The target was Immunity protein 50 from Streptomyces.

Target sequence: MSWTSLLRNPEGITSVYQGNPPDLVGVQLHEVVLRTDGQTLTLRLDLARYPEQPPRKWAVQRFNTTQVEISFSGIKEIALEGFGTDIRADVSLTSENGVTLDVTSSEARIRAVADTVFISKLTAYANEV

Starting binder sequence: SILKKETKILNVKDLKGEEVEITVTVIIEENNVLVTVILDGDIFSKRGDYIYDKDGNITHFIQPEDTIEVKVVVDKNKNVTVEVILIPQ

Predicted starting complex, target first:
């Protein structure tokens, strides 16, 4: 079972990846936002793999990196330990009592329990790697 | 739980007047609306507001008679802004 099966809106990312989306292991975590409107937590991260057959919009711009914002709504509990400026993380989503998020890295850990999870944004860009 | 889920493919004009095809999915639940717009692989979504009282509690659940307005704007760079407005009756 892919983590995308837990999403309220899985269709877009599934289509972009031809039914084979990447896991969330070793992702570059760029931003963590906790918002009071709707009690949401949003993770902005680069996925570990770019799609083999990218959308035309991405291909013509020679993008090579997919970035996603994953939002968790109805936060019931949250714990954040540590901070860093270059966070490479493993992100685990499980469907016990709603959605449980566990982000682990050498510099930070985030744990949250939420009602639902969805993609709030998915785009691509050119990373000069 | 999901009360209703609808998907539509629309041709709209961006802010430059160019036609663009988008796929819009609306998911309606008791206390929220999630609108997802897909434009050639890009995903933009917006969770609709619920009404809070002065203590921060949700005071309105979506009813069959409520009106949900969805406004979608595609800018000249093909980025999408979504607004969701719940109009209780």
């Amino acid at each position: 079972m892919s983590w995308t099966s837990l999403l309220r809106n899985p269709e877009g990312i599934t289509s972009v990846y031809q039914g084979n989306p990447p896991d969330l292991v070793g992702v570059q975590l760029h931003e963590v936002v906790l918002r009071t409107d709707g009690q949401t937590l949003t993770l902005r991260l680069d996925l570990a793999r770019y799609p083999e057959q990218p959308p035309r919009k991405w291909a013509v711009q020679r993008f090579n990196t997919t970035q996603v914002e994953i939002s968790f709504s109805g936060i019931k509990e949250i714990a954040l330990e540590g901070f860093g400026t270059d966070i490479r993380a493993d992100v685990s989503l499980t469907s016990e009592n709603g959605v449980t998020l566990d982000v682990t890295s050498s510099e930070a850990r985030i744990r949250a329990v939420a009602d639902t999870v969805f993609i709030s944004k998915l785009t691509a860009y050119a990373n000069e790697v | 739980s999901i009360l209703k889920k609808e998907t539509k493919i629309l041709n709209v004009k961006d802010l430059k007047g160019e036609e663009v095809e988008i796929t819009v999915t609306v998911i309606i639940e008791e206390n929220n609306v999630l609108v997802t717009v897909i434009l050639d692989g890009d995903i933009f979504s917006k969770r609709g507001d619920y009404i809070y009282d002065k203590d921060g509690n949700i005071t309105h659940f979506i009813q069959p008679e409520d009106t949900i307005e969805v406004k979608v704007v595609v800018d000249k760079n093909k980025n999408v802004t979504v607004e969701v407005i719940l109009i209780p009756q």

All structures and binding outcomes described here were predicted by computation, and none was measured experimentally.

## Variant 1: D40V, I43L, S45K

The binder mutations D40V, I43L and S45K together gave a far poorer predicted binder than the starting design. Originally, binder D40 hydrogen-bonded to the backbone of target K57, while I43 and S45 paired backbone to backbone with target strand residues L122 and S120. The variant could not be placed reliably on the target. A long lysine may have crowded the paired strands, but no single mutation could be blamed.

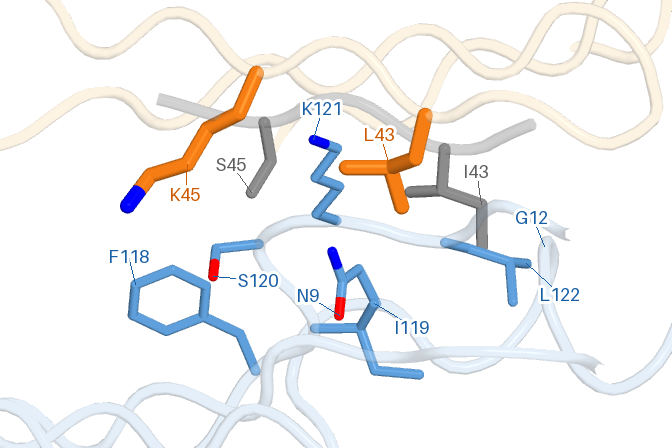
I43L and S45K near target G12 and F118 to L122, with old side chains in gray, new ones in orange and target residues in blue. These views use one predicted model apiece and draw its polar contacts as dashes; a bond that most other predictions lack is treated as absent in the text.

## Variant 2: E29R, S45L, R47Q

Combining E29R, S45L and R47Q left the variant far behind the starting design in the prediction. Binder E29 had formed a salt bridge with target R8, S45 had hydrogen-bonded to the target I119 backbone, and R47 had rested against target S73 and F118. No dependable complex emerged, so charge repulsion at position 29 and excess bulk at 45 were only possible explanations.

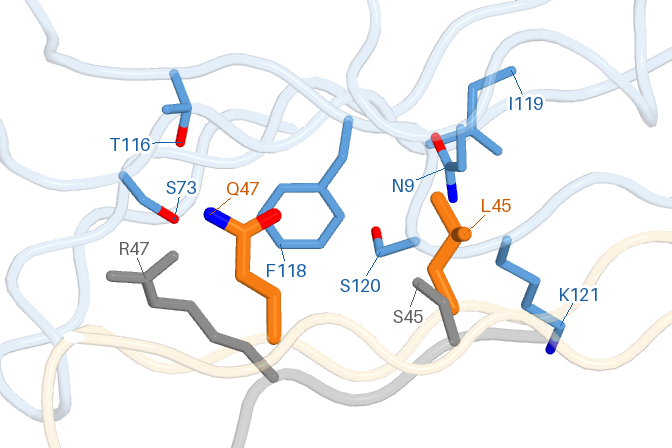
S45L and R47Q, superimposed on the earlier design's pose, near target S73, F118, I119 and S120.

## Variant 3: R47E

R47E alone was about level with the starting design by the score and was not retained. The glutamate still lay against target F118, and added a hydrogen bond to target S73 and a salt bridge with R8. The position apparently accepted either charge.

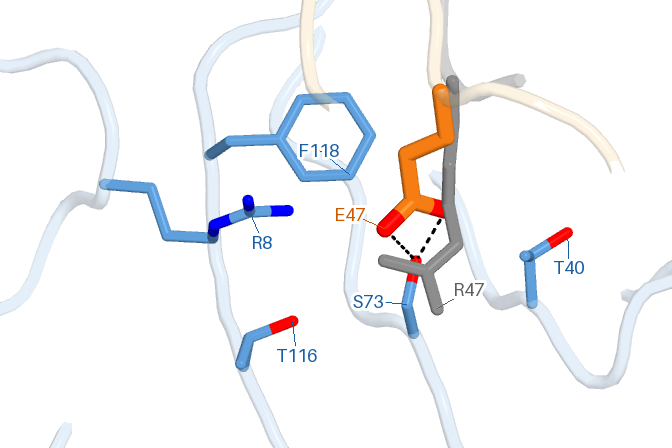
R47E with target R8, S73 and F118.

## Variant 4: E29D, S45P, Y52F

With E29D, S45P and Y52F, the variant was far inferior to the starting design by the score. Its binding arrangement was uncertain. Binder E29 had paired with target R8, whereas Y52 had lacked a stable partner. Proline has no backbone amide hydrogen and fits strands poorly, so disrupted pairing between binder position 45 and target S120 was a plausible cause, though it was not tested separately.

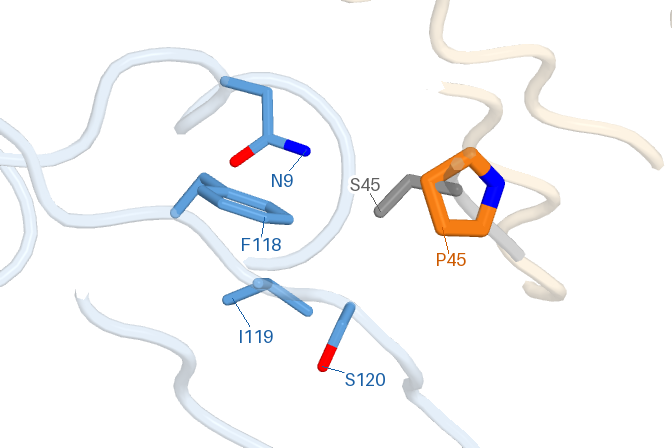
S45P beside target N9, F118, I119 and S120.

## Variant 5: D42V

The single mutation D42V produced a far poorer predicted binder than the starting design. Binder D42 had made a salt bridge with target K57, hydrogen-bonded to W58 and touched T123. With valine, no convincing bound structure was obtained. This site probably needed a polar side chain, since valine's hydrocarbon branches can neither pair with a charge nor accept a hydrogen bond.

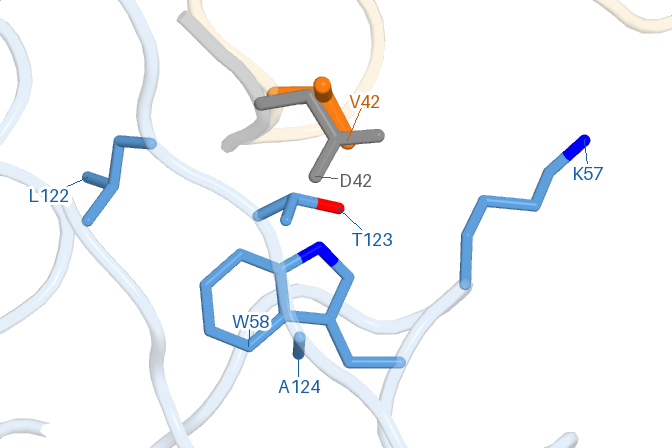
D42V with target K57, W58 and T123.

## Variant 6: L39A

L39A came out behind the starting design in the prediction. Both leucine and alanine only grazed target K57, so the contacts did not explain the loss. Alanine may have given less support to the binder's own strand.

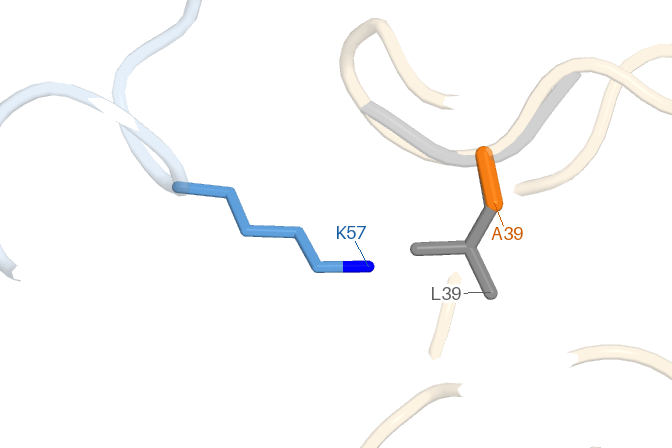
L39A next to target K57.

## Variant 7: Y50F

Y50F made essentially no difference by the score, and the starting design remained the current lead. In a binder loop, Y50 had touched target G38 and hydrogen-bonded to its backbone. Phenylalanine, lacking the hydroxyl, kept no persistent contact, suggesting that this interaction contributed little.

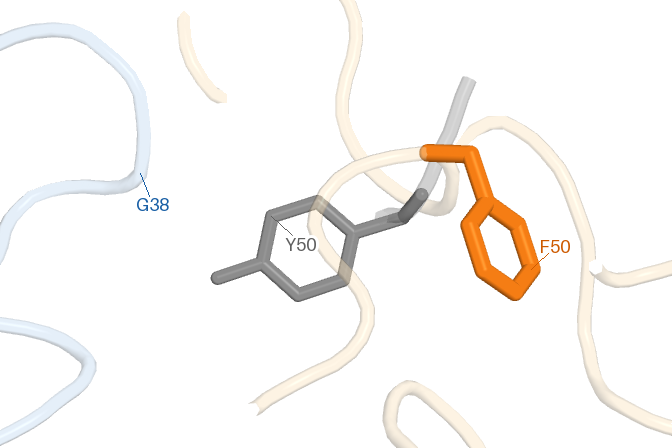
Y50F near target G38.

## Variant 8: I2P

The I2P variant was comparable to the current lead as a predicted binder and was set aside. Neither residue, in the loop at the binder's amino terminus, engaged the target consistently, which probably explained the tolerance for proline.

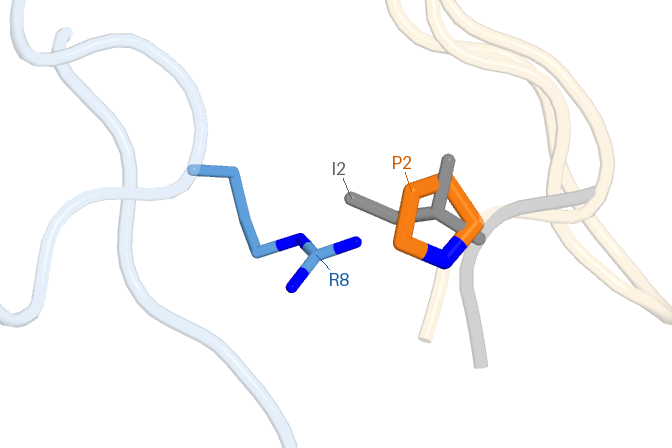
I2P with target R8.

## Variant 9: E29R, T36R, D42T

Together, E29R, T36R and D42T came out far behind the current lead in the prediction. The original binder residues had made polar contacts with target R8, N9 and the K57/W58 pair, respectively, and the variant had no well-defined placement. Threonine is branched like valine and might have failed similarly at position 42, but the added arginines could also have been repelled by target R8.

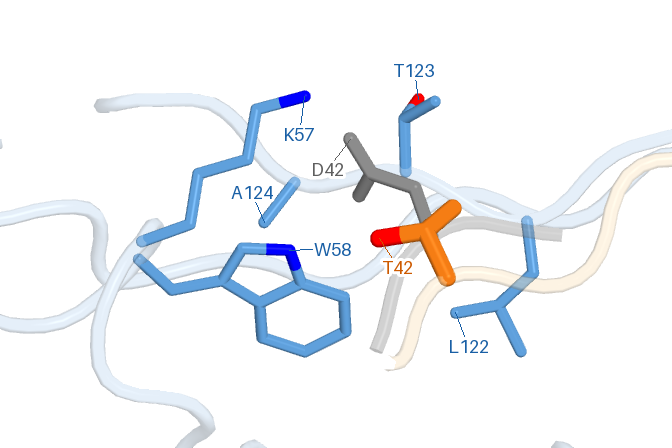
D42T, overlaid on the earlier design's pose, with target K57, W58 and T123.

## Variant 10: T25I, G48K, P64I

The variant carrying T25I, G48K and P64I was superior to the starting design by the score and became the current lead. Of these strand residues, only I25 gained a lasting contact, against target E11, whose methylene groups offer some nonpolar surface. Elsewhere, binder D42 stopped packing against target K57 while keeping its salt bridge, and binder K78 lost its backbone hydrogen bond to K57. Replacing glycine and proline, both poor strand formers, may have steadied the binder, but the individual contributions were not separated.

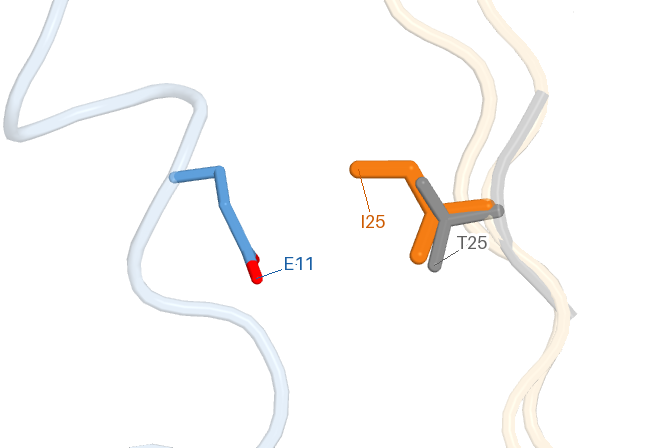
T25I beside target E11.

## Variant 11: E29D

On the new lead, E29D left predicted binding about unchanged and was not kept. The shorter aspartate preserved the salt bridge with target R8 but no longer packed against it, suggesting that glutamate's extra length was dispensable.

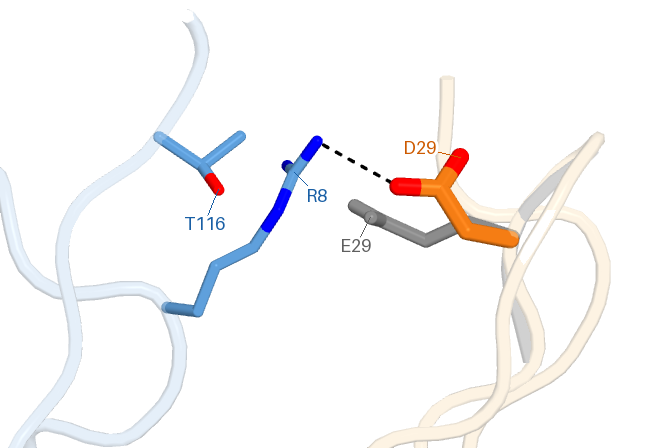
E29D with target R8 and T116.

## Variant 12: N32T

N32T roughly tied with the current lead in the prediction and was not carried forward. Neither side chain at this binder strand position held a regular contact with the target, and threonine's preference for strands brought no evident benefit.

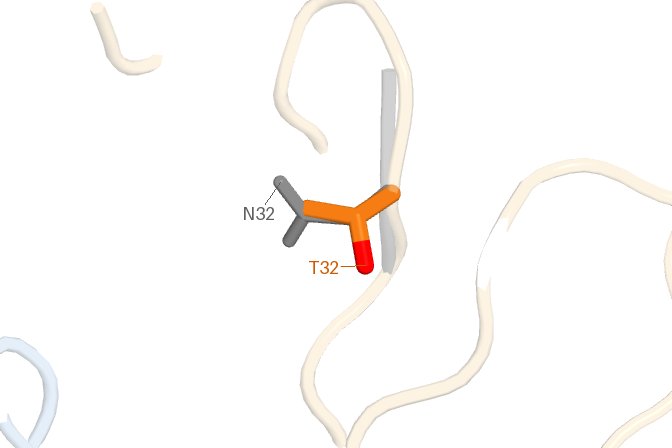
N32T, with no target residue near enough to be drawn.

## Variant 13: L39E

Introducing L39E gave a better predicted binder, which became the current lead. In the preceding lead, binder L39 had no sustained target contact, whereas glutamate lay against target K57 and formed a salt bridge with it. Its reach and negative charge, both absent from the alanine tried earlier, probably suited this lysine. The gain came although binder D42 lost its packing against target T123.

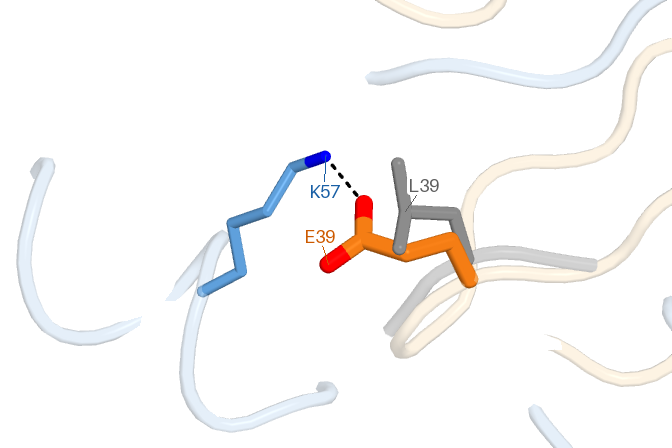
L39E beside target K57.

## Variant 14: N11K, S45A, K76E

By the score, N11K, S45A and K76E together were on a par with the current lead, which was retained. Binder positions 11 and 76 had no stable target contacts before or after. A45 gave up serine's hydrogen bond to the target I119 backbone, but kept the backbone pairing with S120 and nestled against F118 and S120. Binder E29 also lost its packing against target R8. Small size may therefore have mattered more at position 45 than the hydroxyl.

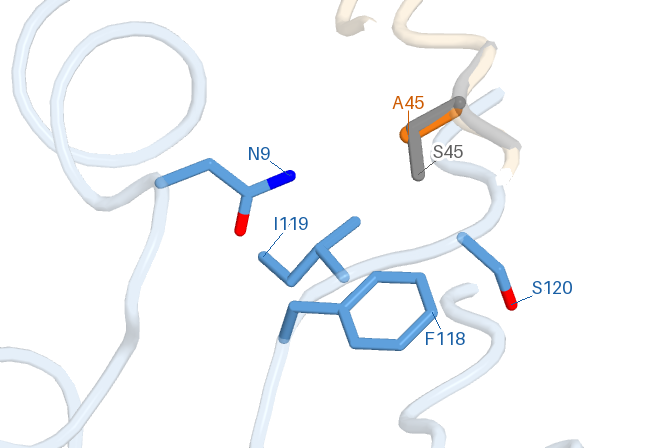
S45A with target N9, F118, I119 and S120.

## Variant 15: I25T, E39F, D49P

The combination of I25T, E39F and D49P came out about even with the current lead in the prediction and was not adopted. T25 lost the contact with target E11, F39 merely brushed target K57, and P49 lost a marginal contact with target G38. Meanwhile, binder I2 and L34 replaced E29 in packing against target R8, and binder D42 regained target T123. These shifts may have offset the losses, and neither I25 nor E39 appeared indispensable in this setting.

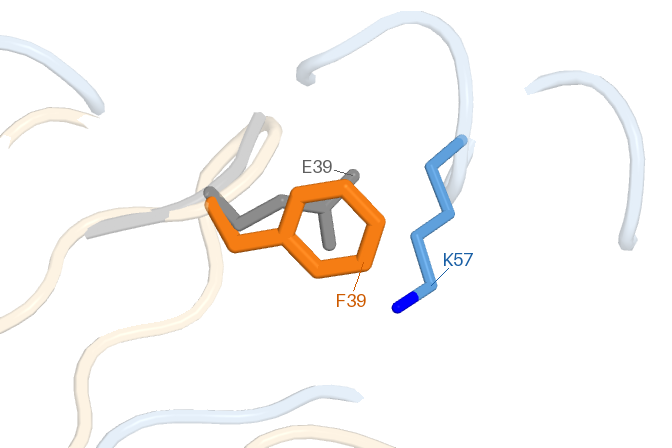
E39F next to target K57.

## Variant 16: D40N, D42N, R47E

D40N, D42N and R47E yielded a similar predicted binder, leaving the current lead in place. N40 still touched target K57 and made a backbone hydrogen bond to target W58, while E47 repeated its contacts from variant 3. N42 kept the hydrogen bond to W58 and contacted target T123. Binder positions 39, 42 and 65 all lost their salt bridges with K57, while target R8 gained contacts with binder N32 and L34 and lost packing from E29. Compared with D42V, this suggested that hydrogen bonding and shape mattered more than charge at position 42, although the gains at R8 may have compensated.

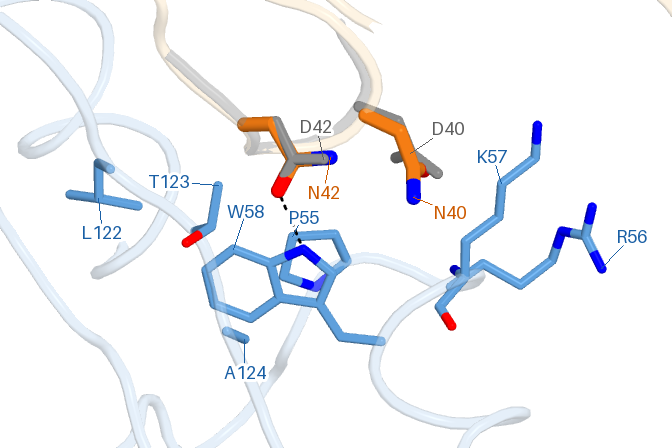
D42N and D40N with target P55 to W58 and L122 to A124.

## Final design and target preferences

The best design overall was variant 13, which carried T25I, L39E, G48K and P64I. It was a far better predicted binder than the starting design, and its interface was modelled with confidence.

Final binder sequence: SILKKETKILNVKDLKGEEVEITVIVIIEENNVLVTVIEDGDIFSKRKDYIYDKDGNITHFIQIEDTIEVKVVVDKNKNVTVEVILIPQ

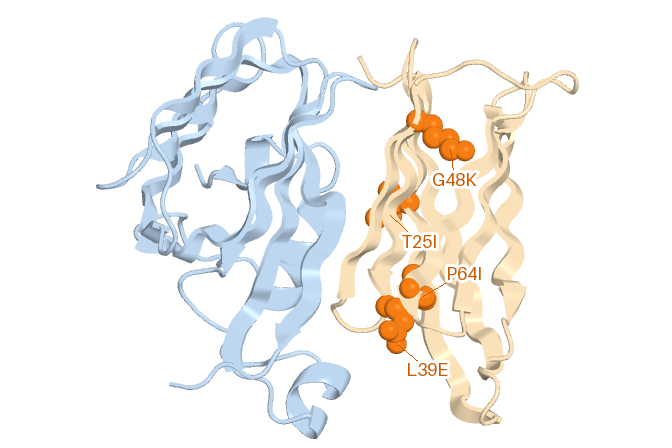
The whole final complex, with the target in pale blue, the binder in pale orange and side chains that differ from the start as orange spheres.

The predictions favored a binder strand paired with the target strand, through backbone hydrogen bonds from binder I43 and S45 to target L122 and S120. Hydrophobic I43 lay against target G12, I119 and L122, and binder F44 against target K121 and T123. Position 45 suited a small residue, serine or alanine, while position 47 accepted arginine or glutamate against target F118.

Near target K57 and W58, the predictions favored aspartate or asparagine at binder position 42, hydrogen-bonded to W58. Glutamate at 39 was the only improvement isolated by a single mutation, and it joined binder D40, D42 and E65 around K57. Elsewhere, either acidic residue at binder position 29 paired with target R8, binder L34 and T36 met target N9, and binder K5 and I25 met target E11.

The clearest substitutions to avoid in the binder were valine at 42 and, less severely, alanine at 39. Lysine, leucine or proline at 45, arginine at 29 or 36, and threonine at 42 also warranted caution, although they appeared only in combinations with far poorer predicted binding and were never tested alone.